The patch of the bacterial sensory transduction protein RegX3 that this antibody Fv covers is built from helices, the loops around them and a little strand. Exposed hydrophobic side chains lie among charged ones, with backbone groups open to hydrogen bonding. All structures and binding effects here come from computation, not measurement.

The target: MRRSWVEGWGLEQMPEKKRRVLECGWICADLDAYEITVKGEPVRVYLREFEILVLLLRNPNRVLRREEIIAAIWGDEGAVEERTIDVHIRRLREHLGGRKGAGAAIVTVRGVGYKLDTRRCGLAPAKASWESR

The starting Fv: VH: DVQLQESGPSLVKPSQTLSLTCSVTGDSLSIRSWSWIRKFPGNRLEYMGYVLPEDVAIYNPSLKSRISITRDTSKNQYYLDLNSVTTEDTATYYCANRNLPYWGQGTLVTVSA VL: DIVLTQSPATLSVTPGNSVSLSCRASQSVDNDLHWYQQKSHESPRLLIKYASTLHSGIPSRFSGSGSGTDFTLSINSVETEDFGMYFCQQDQTTVETFGGGTKLEIK

Predicted starting complex, target first:
């Protein structure tokens, strides 16, 4: 990391707030930029898939029920069918690199929902840090 | 059965922080997502941001350095803080659930010296 | 950002006649397009979700159609309580955005 005399150069006067990032191994969600990266490479993100991933990253190793995901993202259990969640999960897994990539971190719990398995997020786990506000 | 009510000052001076409260009845903040929207003079609507369960807030990038959305689930309230306001922030502010069938009545906030 | 262009800006109609309001998106939003009504001094009210699904409690004279970039809100036999502003809104990608609105007024 290079430190310059212009460290007070707008950059030392960096915004007082910290970057809002959620991470699990290779997976990084930047809440301010609306961006997902896997191994530092940007992946395409639709709004609902971004939101599902954020919920999973905030609840590592916890099974999120399909009803919980619907309530959090759509607000009304009748607004979407439960199979709609499965379509979003499939697309999210594909964007994360599929079964041979970070998509394997999202585990189906048959009959219940989905969880993020932190052991499957990547070989070089990033430090678990979350700073916001 | 779900009701939202905005509260806070109606007049804020430039450069100050605009702070609003939304009180929610008939539903729980901890399960669902909750949003702030504003309507400018001339009827332009802007989605400002929302808070997901687990206190994750998502903001309109145009506001990211100035906006904070937080919640207090024990009071069933969530909050908007908008820093460094200017007269361009004069608007009617609404709280609403994430998918927008339930809106508060709105509160006009005027930013003026 | 996805821009939603509503037309016409103002639509004058005699009660009992039918009207159609247009919303055009700058890029495809599939069916992630929703319609709201806002009367004077009231909060917006959701009418149509996902382009064509009537929200609970909304009269059946309202209907929505379209997908991708071109969307239409139709009101069959306009009633006096229908006058006001109509907004479309998308939530497919990134920041949710609203259209500029169509004012429905008595002719």
């Amino acid at each position: 990391m290079r430190r310059s005399w212009v460290e007070g150069w707008g950059l030392e006067q960096m915004p007082e707030k910290k970057r809002r990032v959620l991470e699990c191994g290779w997976i990084c969600a930047d809440l301010d930029a609306y961006e997902i990266t896997v191994k530092g490479e940007p992946v395409r993100v639709y709004l609902r898939e971004f939101e599902i991933l954020v919920l999973l990253l905030r609840n590592p190793n916890r099974v999120l029920r399909r009803e919980e995901i619907i309530a959090a993202i759509w607000g009304d259990e009748g607004a979407v069918e439960e199979r709609t969640i499965d379509v979003h999960i499939r697309r999210l897994r594909e964007h994360l690199g599929g079964r041979k990539g970070a998509g394997a971190a999202i585990v189906t719990v048959r009959g219940v929902g989905y969880k993020l398995d932190t052991r499957r997020c990547g070989l070089a786990p990033a430090k678990a840090s979350w700073e916001s506000r | 059965d779900v009701q939202l009510q905005e509260s806070g000052p109606s007049l804020v001076k430039p450069s100050q922080t605009l702070s609003l409260t939304c009180s929610v009845t008939g539903d729980s903040l901890s399960i669902r997502s909750w949003s702030w929207i504003r309507k400018f003079p001339g009827n332009r609507l802007e989605y400002m941001g929302y808070v997901l369960p687990e206190d994750v807030a998502i903001y309109n990038p145009s506001l990211k350095s100035r906006i904070s959305i937080t919640r207090d689930t024990s009071k069933n309230q969530y909050y908007l803080d908008l820093n460094s306001v200017t007269t361009e922030d004069t608007a009617t502010y609404y709280c609403a659930n994430r998918n927008l069938p339930y809106w508060g009545q709105g509160t006009l906030v005027t930013v003026s010296a | 950002d996805i821009v939603l262009t509503q037309s016409p800006a103002t639509l004058s109609v005699t009660p009992g006649n039918s009207v159609s309001l247009s919303c055009r998106a700058s890029q495809s939003v599939d069916n992630d397009l929703h319609w709201y009504q806002q009367k004077s001094h009231e909060s917006p009210r959701l009418l149509i979700k996902y382009a064509s699904t009537l929200h609970s409690g909304i009269p059946s004279r309202f209907s929505g159609s379209g997908s991708g970039t071109d969307f239409t809100l139709s009101i069959n036999s306009v009633e006096t309580e229908d006058f006001g502003m109509y907004f479309c809104q998308q939530d497919q990608t990134t920041v949710e955005t609203f259209g500029g609105g169509t004012k429905l007024e008595i002719k």

Numbering runs sequentially along each chain, not by an antibody scheme. Binder residues are marked heavy-chain or light-chain, and unmarked ones belong to the target. Each design is compared with the baseline, the best design so far.

We begin with heavy-chain S to A at position 30 and P to T at position 101, where neither residue has a steady hold on the target. Carrying both edits, the binder is predicted to bind better, and this becomes the baseline. The alanine makes no steady contact, the threonine only grazes D76, and heavy-chain N99 loses a hydrogen bond to R48. The contacts don't explain the gain.

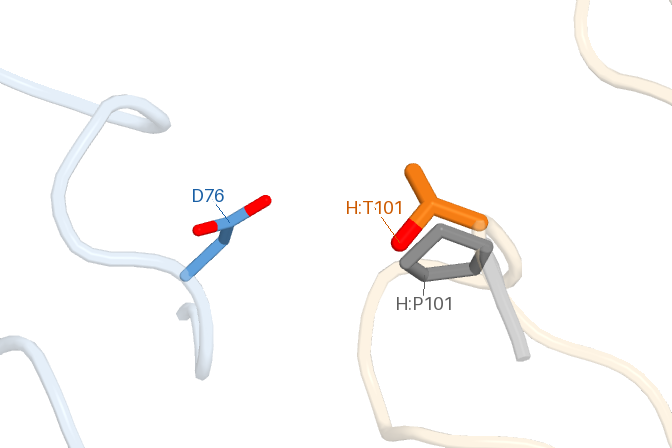
Heavy-chain P to T at position 101 near D76, with the old side chain gray, the new one orange and the target blue. Throughout, dashed lines are the polar contacts of just the one model drawn; the description keeps to bonds found in a majority of the models.

Next come heavy-chain N to L at position 99 and light-chain Q to Y at position 92. The asparagine rests on W74 and hydrogen-bonds to its backbone; the glutamine rests on Y46 and pairs backbones with L47. Once both edits are in, binding is expected to stay level, so neither is kept. Leucine loses the hydrogen bond but still meets W74. Tyrosine preserves both of glutamine's interactions, plausibly because a backbone bond asks little of the side chain.

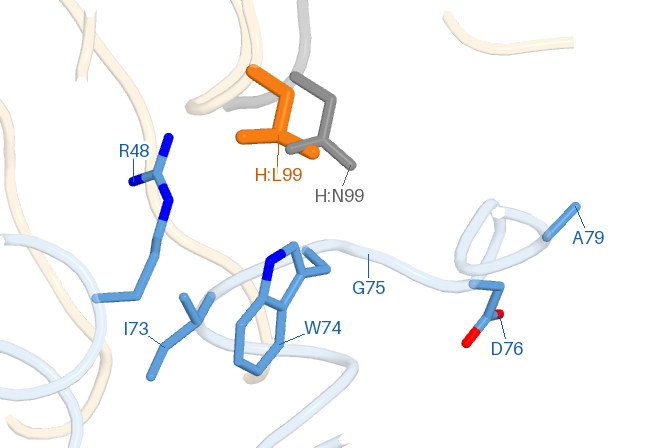
Heavy-chain N to L at position 99, with R48, W74 and D76.

Light-chain T to D at position 93 replaces a residue that just brushes L47. For this variant, predicted affinity holds steady, and the baseline stands. Aspartate is equally peripheral, apparently with no partner for its charge.

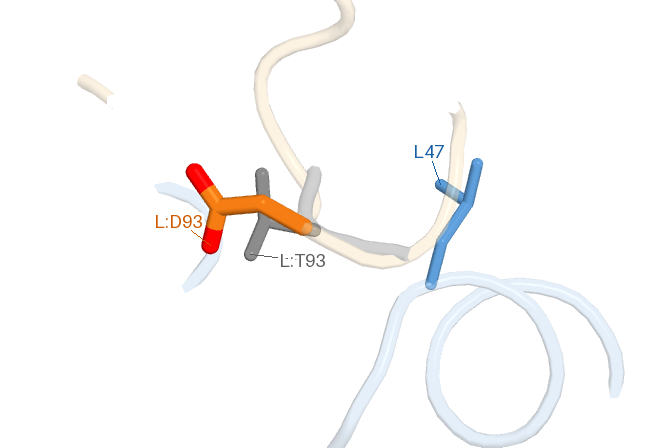
Light-chain T to D at position 93, with L47.

Heavy-chain E to Y at position 54, in CDR-H2, changes a residue that lies against R58 and hydrogen-bonds to it through its own backbone. The bottom line is improved predicted binding, and the edit joins the baseline. Tyrosine keeps the backbone bond, settles against L55 and N59, and hydrogen-bonds to R62 and E68. A broad ring with a polar tip likely suits this mix of greasy and charged neighbors.

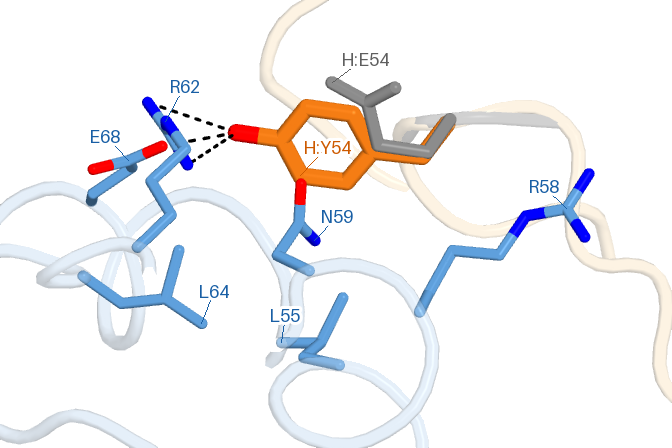
Heavy-chain E to Y at position 54, with L55, R58, N59, R62 and E68.

Now heavy-chain Y to I at position 54 replaces that ring, alongside A to H at position 57, whose backbone bonds to R20. The takeaway is that modelled binding deteriorates sharply, and both are dropped. Histidine keeps the R20 bond. Isoleucine touches L55 and R58 but loses the hydrogen bonds to R58, R62 and E68, while heavy-chain L52 comes off L55. The branched side chain may fit poorly, though histidine could share the blame.

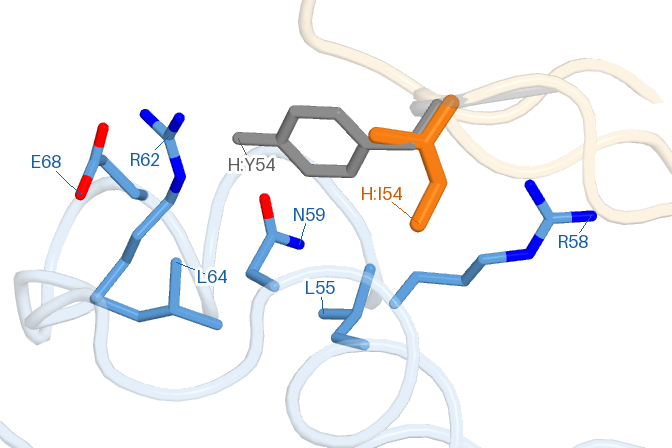
Heavy-chain Y to I at position 54, with L55, R58, R62 and E68.

Another design combines heavy-chain I to P at position 31, Y to F at position 54, A to F at position 57 and Y to R at position 59. The isoleucine pairs backbones with A72, the tyrosine at 54 spans L55 to E68, and the other two meet R20. Against the baseline, it is predicted to be equivalent and is set aside. Proline keeps the A72 bond. Phenylalanine at 54 retains the ring contacts and R58 bond without bonding to R62 or E68, and the one at 57 leans on R20. Arginine forms a salt bridge with D32 but sits near the like-charged R20. Gains and losses may cancel.

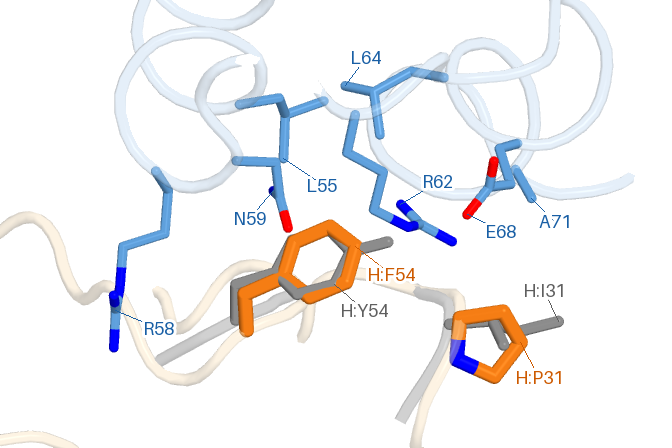
Heavy-chain Y to F at position 54 and I to P at position 31, with L55, R58, N59 and A71.

Heavy-chain Y to E at position 54, A to T at position 57 and N to G at position 99 arrive with light-chain E to Q at position 96. The heavy-chain residues hold the R58 region, R20 and W74, respectively; the light-chain glutamate rests on L47, near the like-charged E51. Carrying these edits, the binder is predicted to match the baseline, which stays. Position 54 keeps only R58, and glycine loses the W74 bond. Threonine adds a bond to R20, however, glutamine removes the repulsion, and light-chain D32 pairs with R48. These may offset giving up tyrosine.

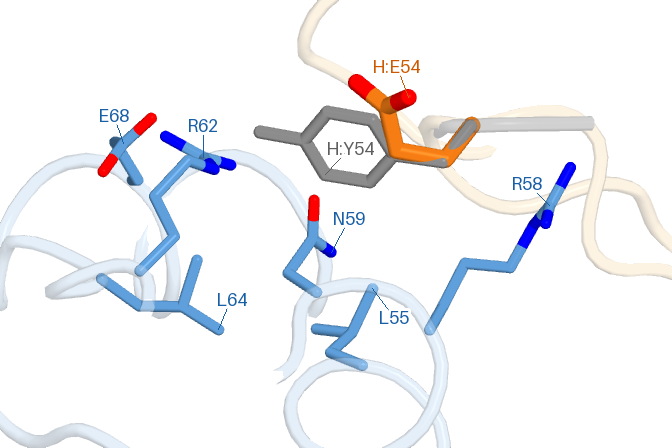
Heavy-chain Y to E at position 54, with L55, R58, R62 and E68.

Heavy-chain R to G at position 98 removes a CDR-H3 side chain that forms a salt bridge with E51 close to R48. Once it is gone, binding is expected to stay level, and the edit is not adopted. Glycine has no steady contact. Perhaps repulsion from R48 was cancelling much of the salt bridge's value.

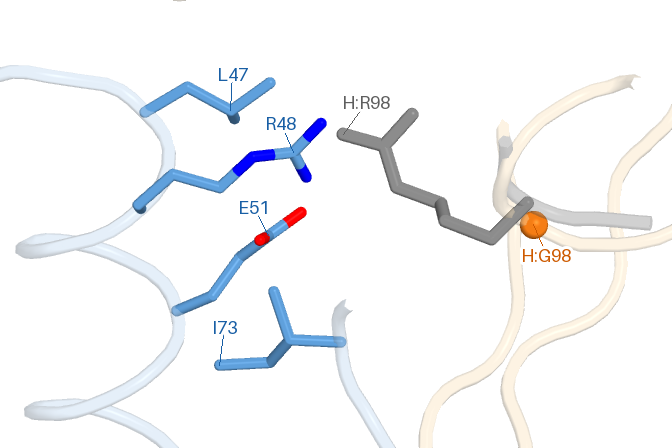
Heavy-chain R to G at position 98, with R48 and E51.

Heavy-chain R to H at position 32 is paired with light-chain Y to Q at position 50. The arginine lies on G75 and bonds to its backbone; the tyrosine skims W74. For this pair, computed affinity holds steady, leaving the baseline unchanged. Histidine stays on G75 and bonds to D76 and the A71 backbone, seemingly an even trade. Glutamine makes no steady contact.

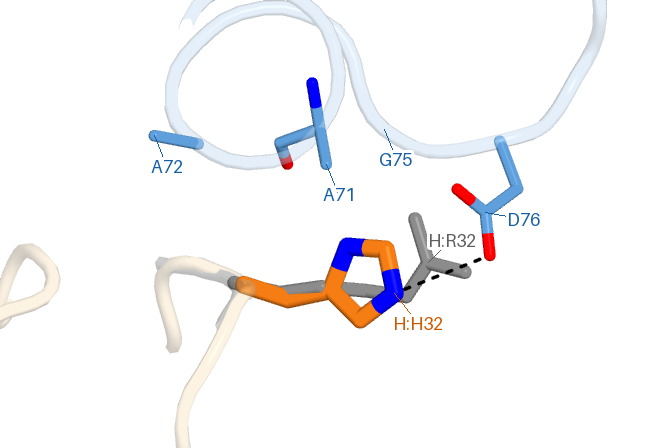
Heavy-chain R to H at position 32, with A71, G75 and D76.

Heavy-chain P to G at position 53 changes a residue that sits against A72. The bottom line is poorer predicted binding, so proline stays. Glycine gains a backbone bond with A72, but neighboring heavy-chain Y54 loses L55, R62 and E68. Proline's rigidity probably holds the loop so that the tyrosine can reach them.

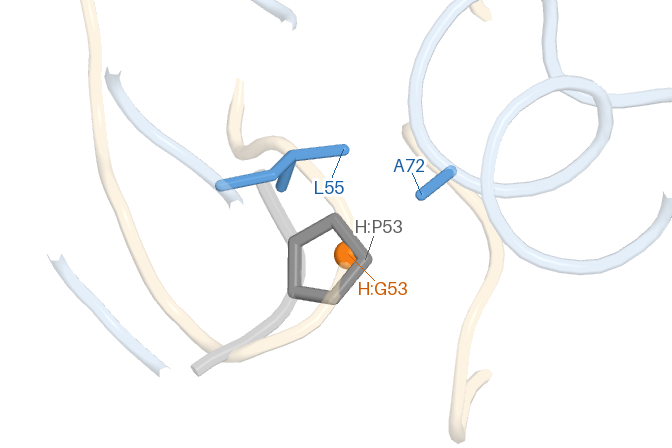
Heavy-chain P to G at position 53, with L55 and A72.

Heavy-chain N to F at position 99 and light-chain T to L at position 93 replace a bond to the W74 backbone and a faint touch on L47. The takeaway is that predicted binding holds steady, and neither is retained. Phenylalanine lies against E77 and G78, and leucine against Y46. Losing the W74 bond and the one between heavy-chain I31 and A72 may offset that added contact.

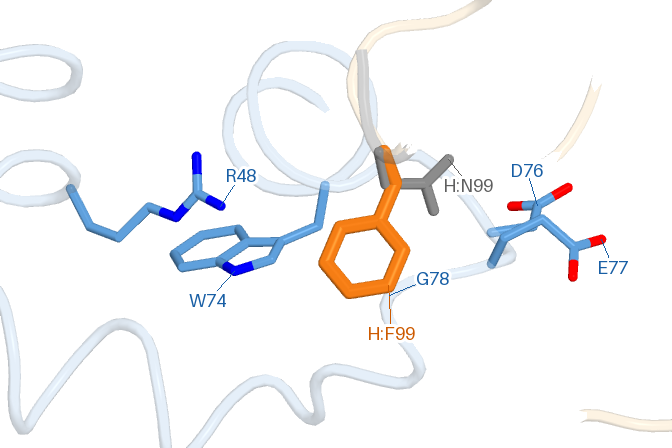
Heavy-chain N to F at position 99, with W74, E77 and G78.

Heavy-chain R to K at position 32, T to N at position 101 and Y to N at position 102 come with light-chain V to L at position 95. The arginine holds G75, the next two graze D76, and the valine rests on Y34. Against the baseline, modelled binding is equivalent, so nothing carries forward. Lysine forms a salt bridge with D76, while the asparagines lose touch and leucine scarcely meets Y34, possibly another even exchange.

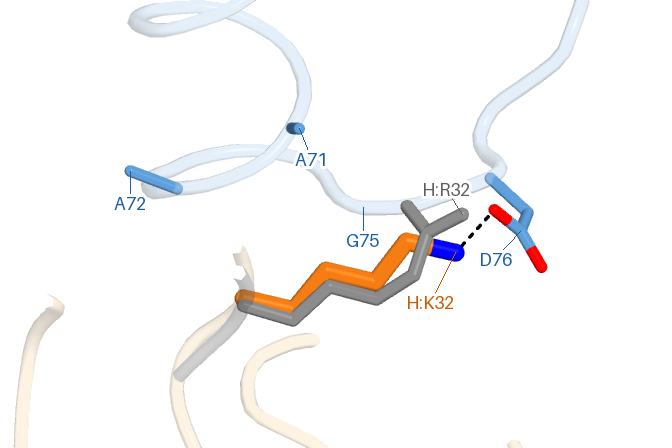
Heavy-chain R to K at position 32, with A71, G75 and D76.

Heavy-chain I to M at position 58 and R to D at position 98 join light-chain T to V at position 93 and T to I at position 94. In order, the old residues cover Y34 and F50, pair with E51, brush L47, and bond to Y34 through the backbone. Carrying these edits, the binder is predicted to bind worse, and they are discarded. Methionine adds L31, but valine loses contact, and the new isoleucine touches Y34 and L47 without the hydrogen bond. Aspartate loses the salt bridge. Since glycine was tolerated there, an added acid near E51 or the lost Y34 bond is a likelier cause.

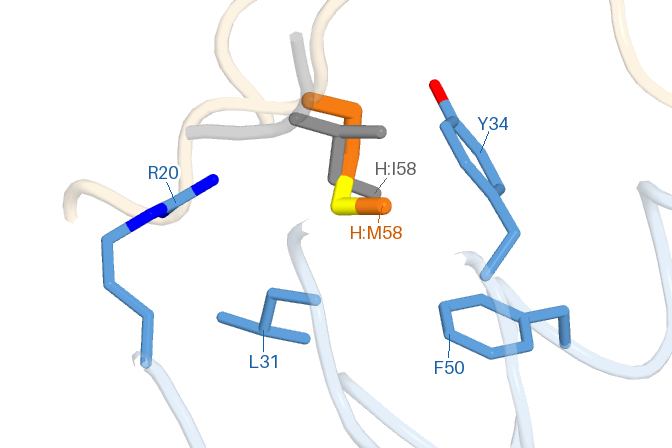
Heavy-chain I to M at position 58, with L31, Y34 and F50.

Heavy-chain S to A at position 33 and N to A at position 99 accompany light-chain Q to H at position 92 and E to R at position 96. The heavy-chain pair bond to the backbones of A72 and W74; the glutamine meets Y46 and L47, and the glutamate lies on L47 near E51. Once all are in, binding is expected to increase, making this the baseline. Alanine at 33 gives up its bond, but heavy-chain N97, R98 and A99 now gather on D76, the latter two bonding through their backbones. Histidine preserves glutamine's contacts, and arginine stays on L47 without repelling E51. Closer CDR-H3 contact and better charge matching may both help, though no edit is isolated.

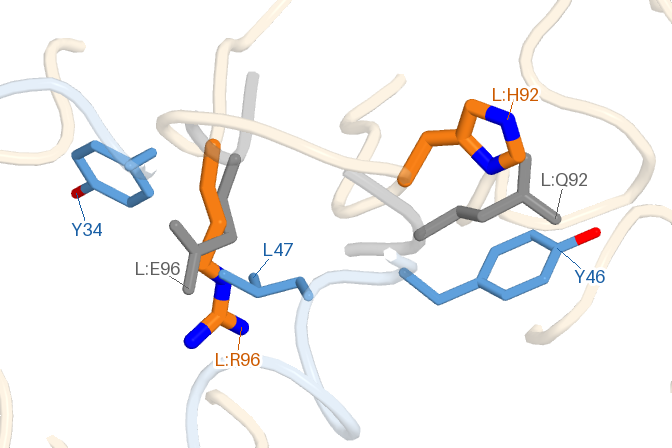
Light-chain Q to H at position 92 and E to R at position 96, with Y34, Y46 and L47.

Heavy-chain A to R at position 57 and Y to D at position 59 alter residues that both meet R20, the tyrosine also bonding to Y34 through its backbone. For this variant, predicted affinity declines, and the edits are dropped. Both backbone bonds survive, and aspartate forms a salt bridge with R20, but the new arginine crowds that same positive residue. Repulsion or the missing ring may outweigh the new pairing.

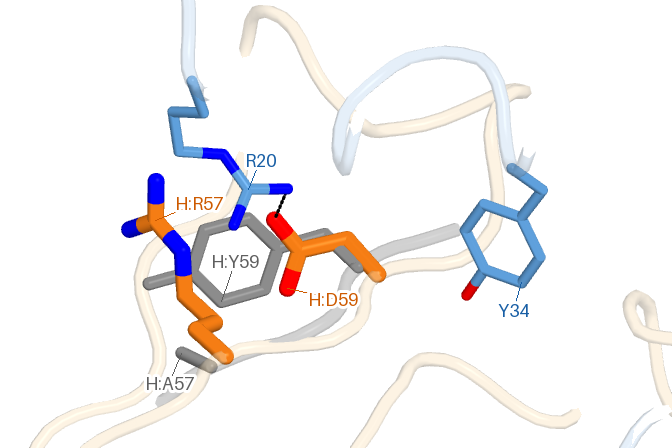
Heavy-chain Y to D at position 59 and A to R at position 57, with R20 and Y34.

The best design overall is predicted to bind far better than the start. It carries heavy-chain A30, A33, Y54, A99 and T101, plus light-chain H92 and R96.

Its sequence: VH: DVQLQESGPSLVKPSQTLSLTCSVTGDSLAIRAWSWIRKFPGNRLEYMGYVLPYDVAIYNPSLKSRISITRDTSKNQYYLDLNSVTTEDTATYYCANRALTYWGQGTLVTVSA VL: DIVLTQSPATLSVTPGNSVSLSCRASQSVDNDLHWYQQKSHESPRLLIKYASTLHSGIPSRFSGSGSGTDFTLSINSVETEDFGMYFCQQDHTTVRTFGGGTKLEIK

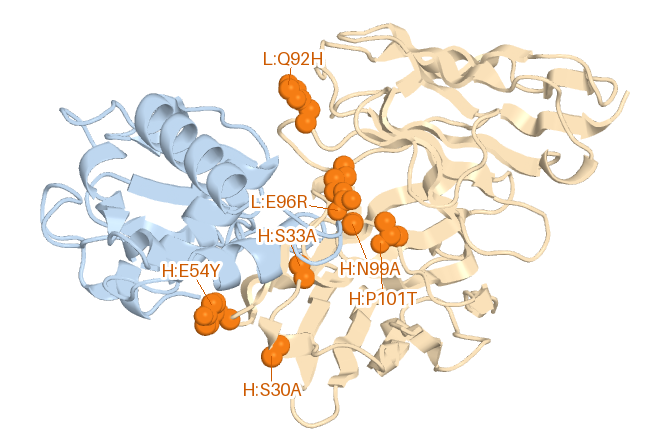
The whole final complex, with the target pale blue, the binder pale orange and side chains changed from the start as orange spheres.

The predictions favor an interface built around CDR-H2: a rigid heavy-chain P53 against A72, and beside it Y54, a ring with a polar tip reaching N59, R62 and E68. These have the clearest support from single edits. Around them, hydrophobic heavy-chain L52, V56 and I58 cover L55, V54 and F50, while heavy-chain Y50 bonds to E51. With less certainty, the predictions favor a small heavy-chain residue at 99, letting the backbone meet D76, and a non-acidic light-chain residue at 96, on L47. Light-chain position 92 keeps its hold on Y46 and L47 with glutamine, tyrosine or histidine.

Avoid glycine at heavy-chain 53. On the evidence of combined edits, also be wary of isoleucine at heavy-chain 54, acids near E51 and added positive charge against R20. On this mixed surface, a salt bridge with a like charge next door may add little to predicted binding.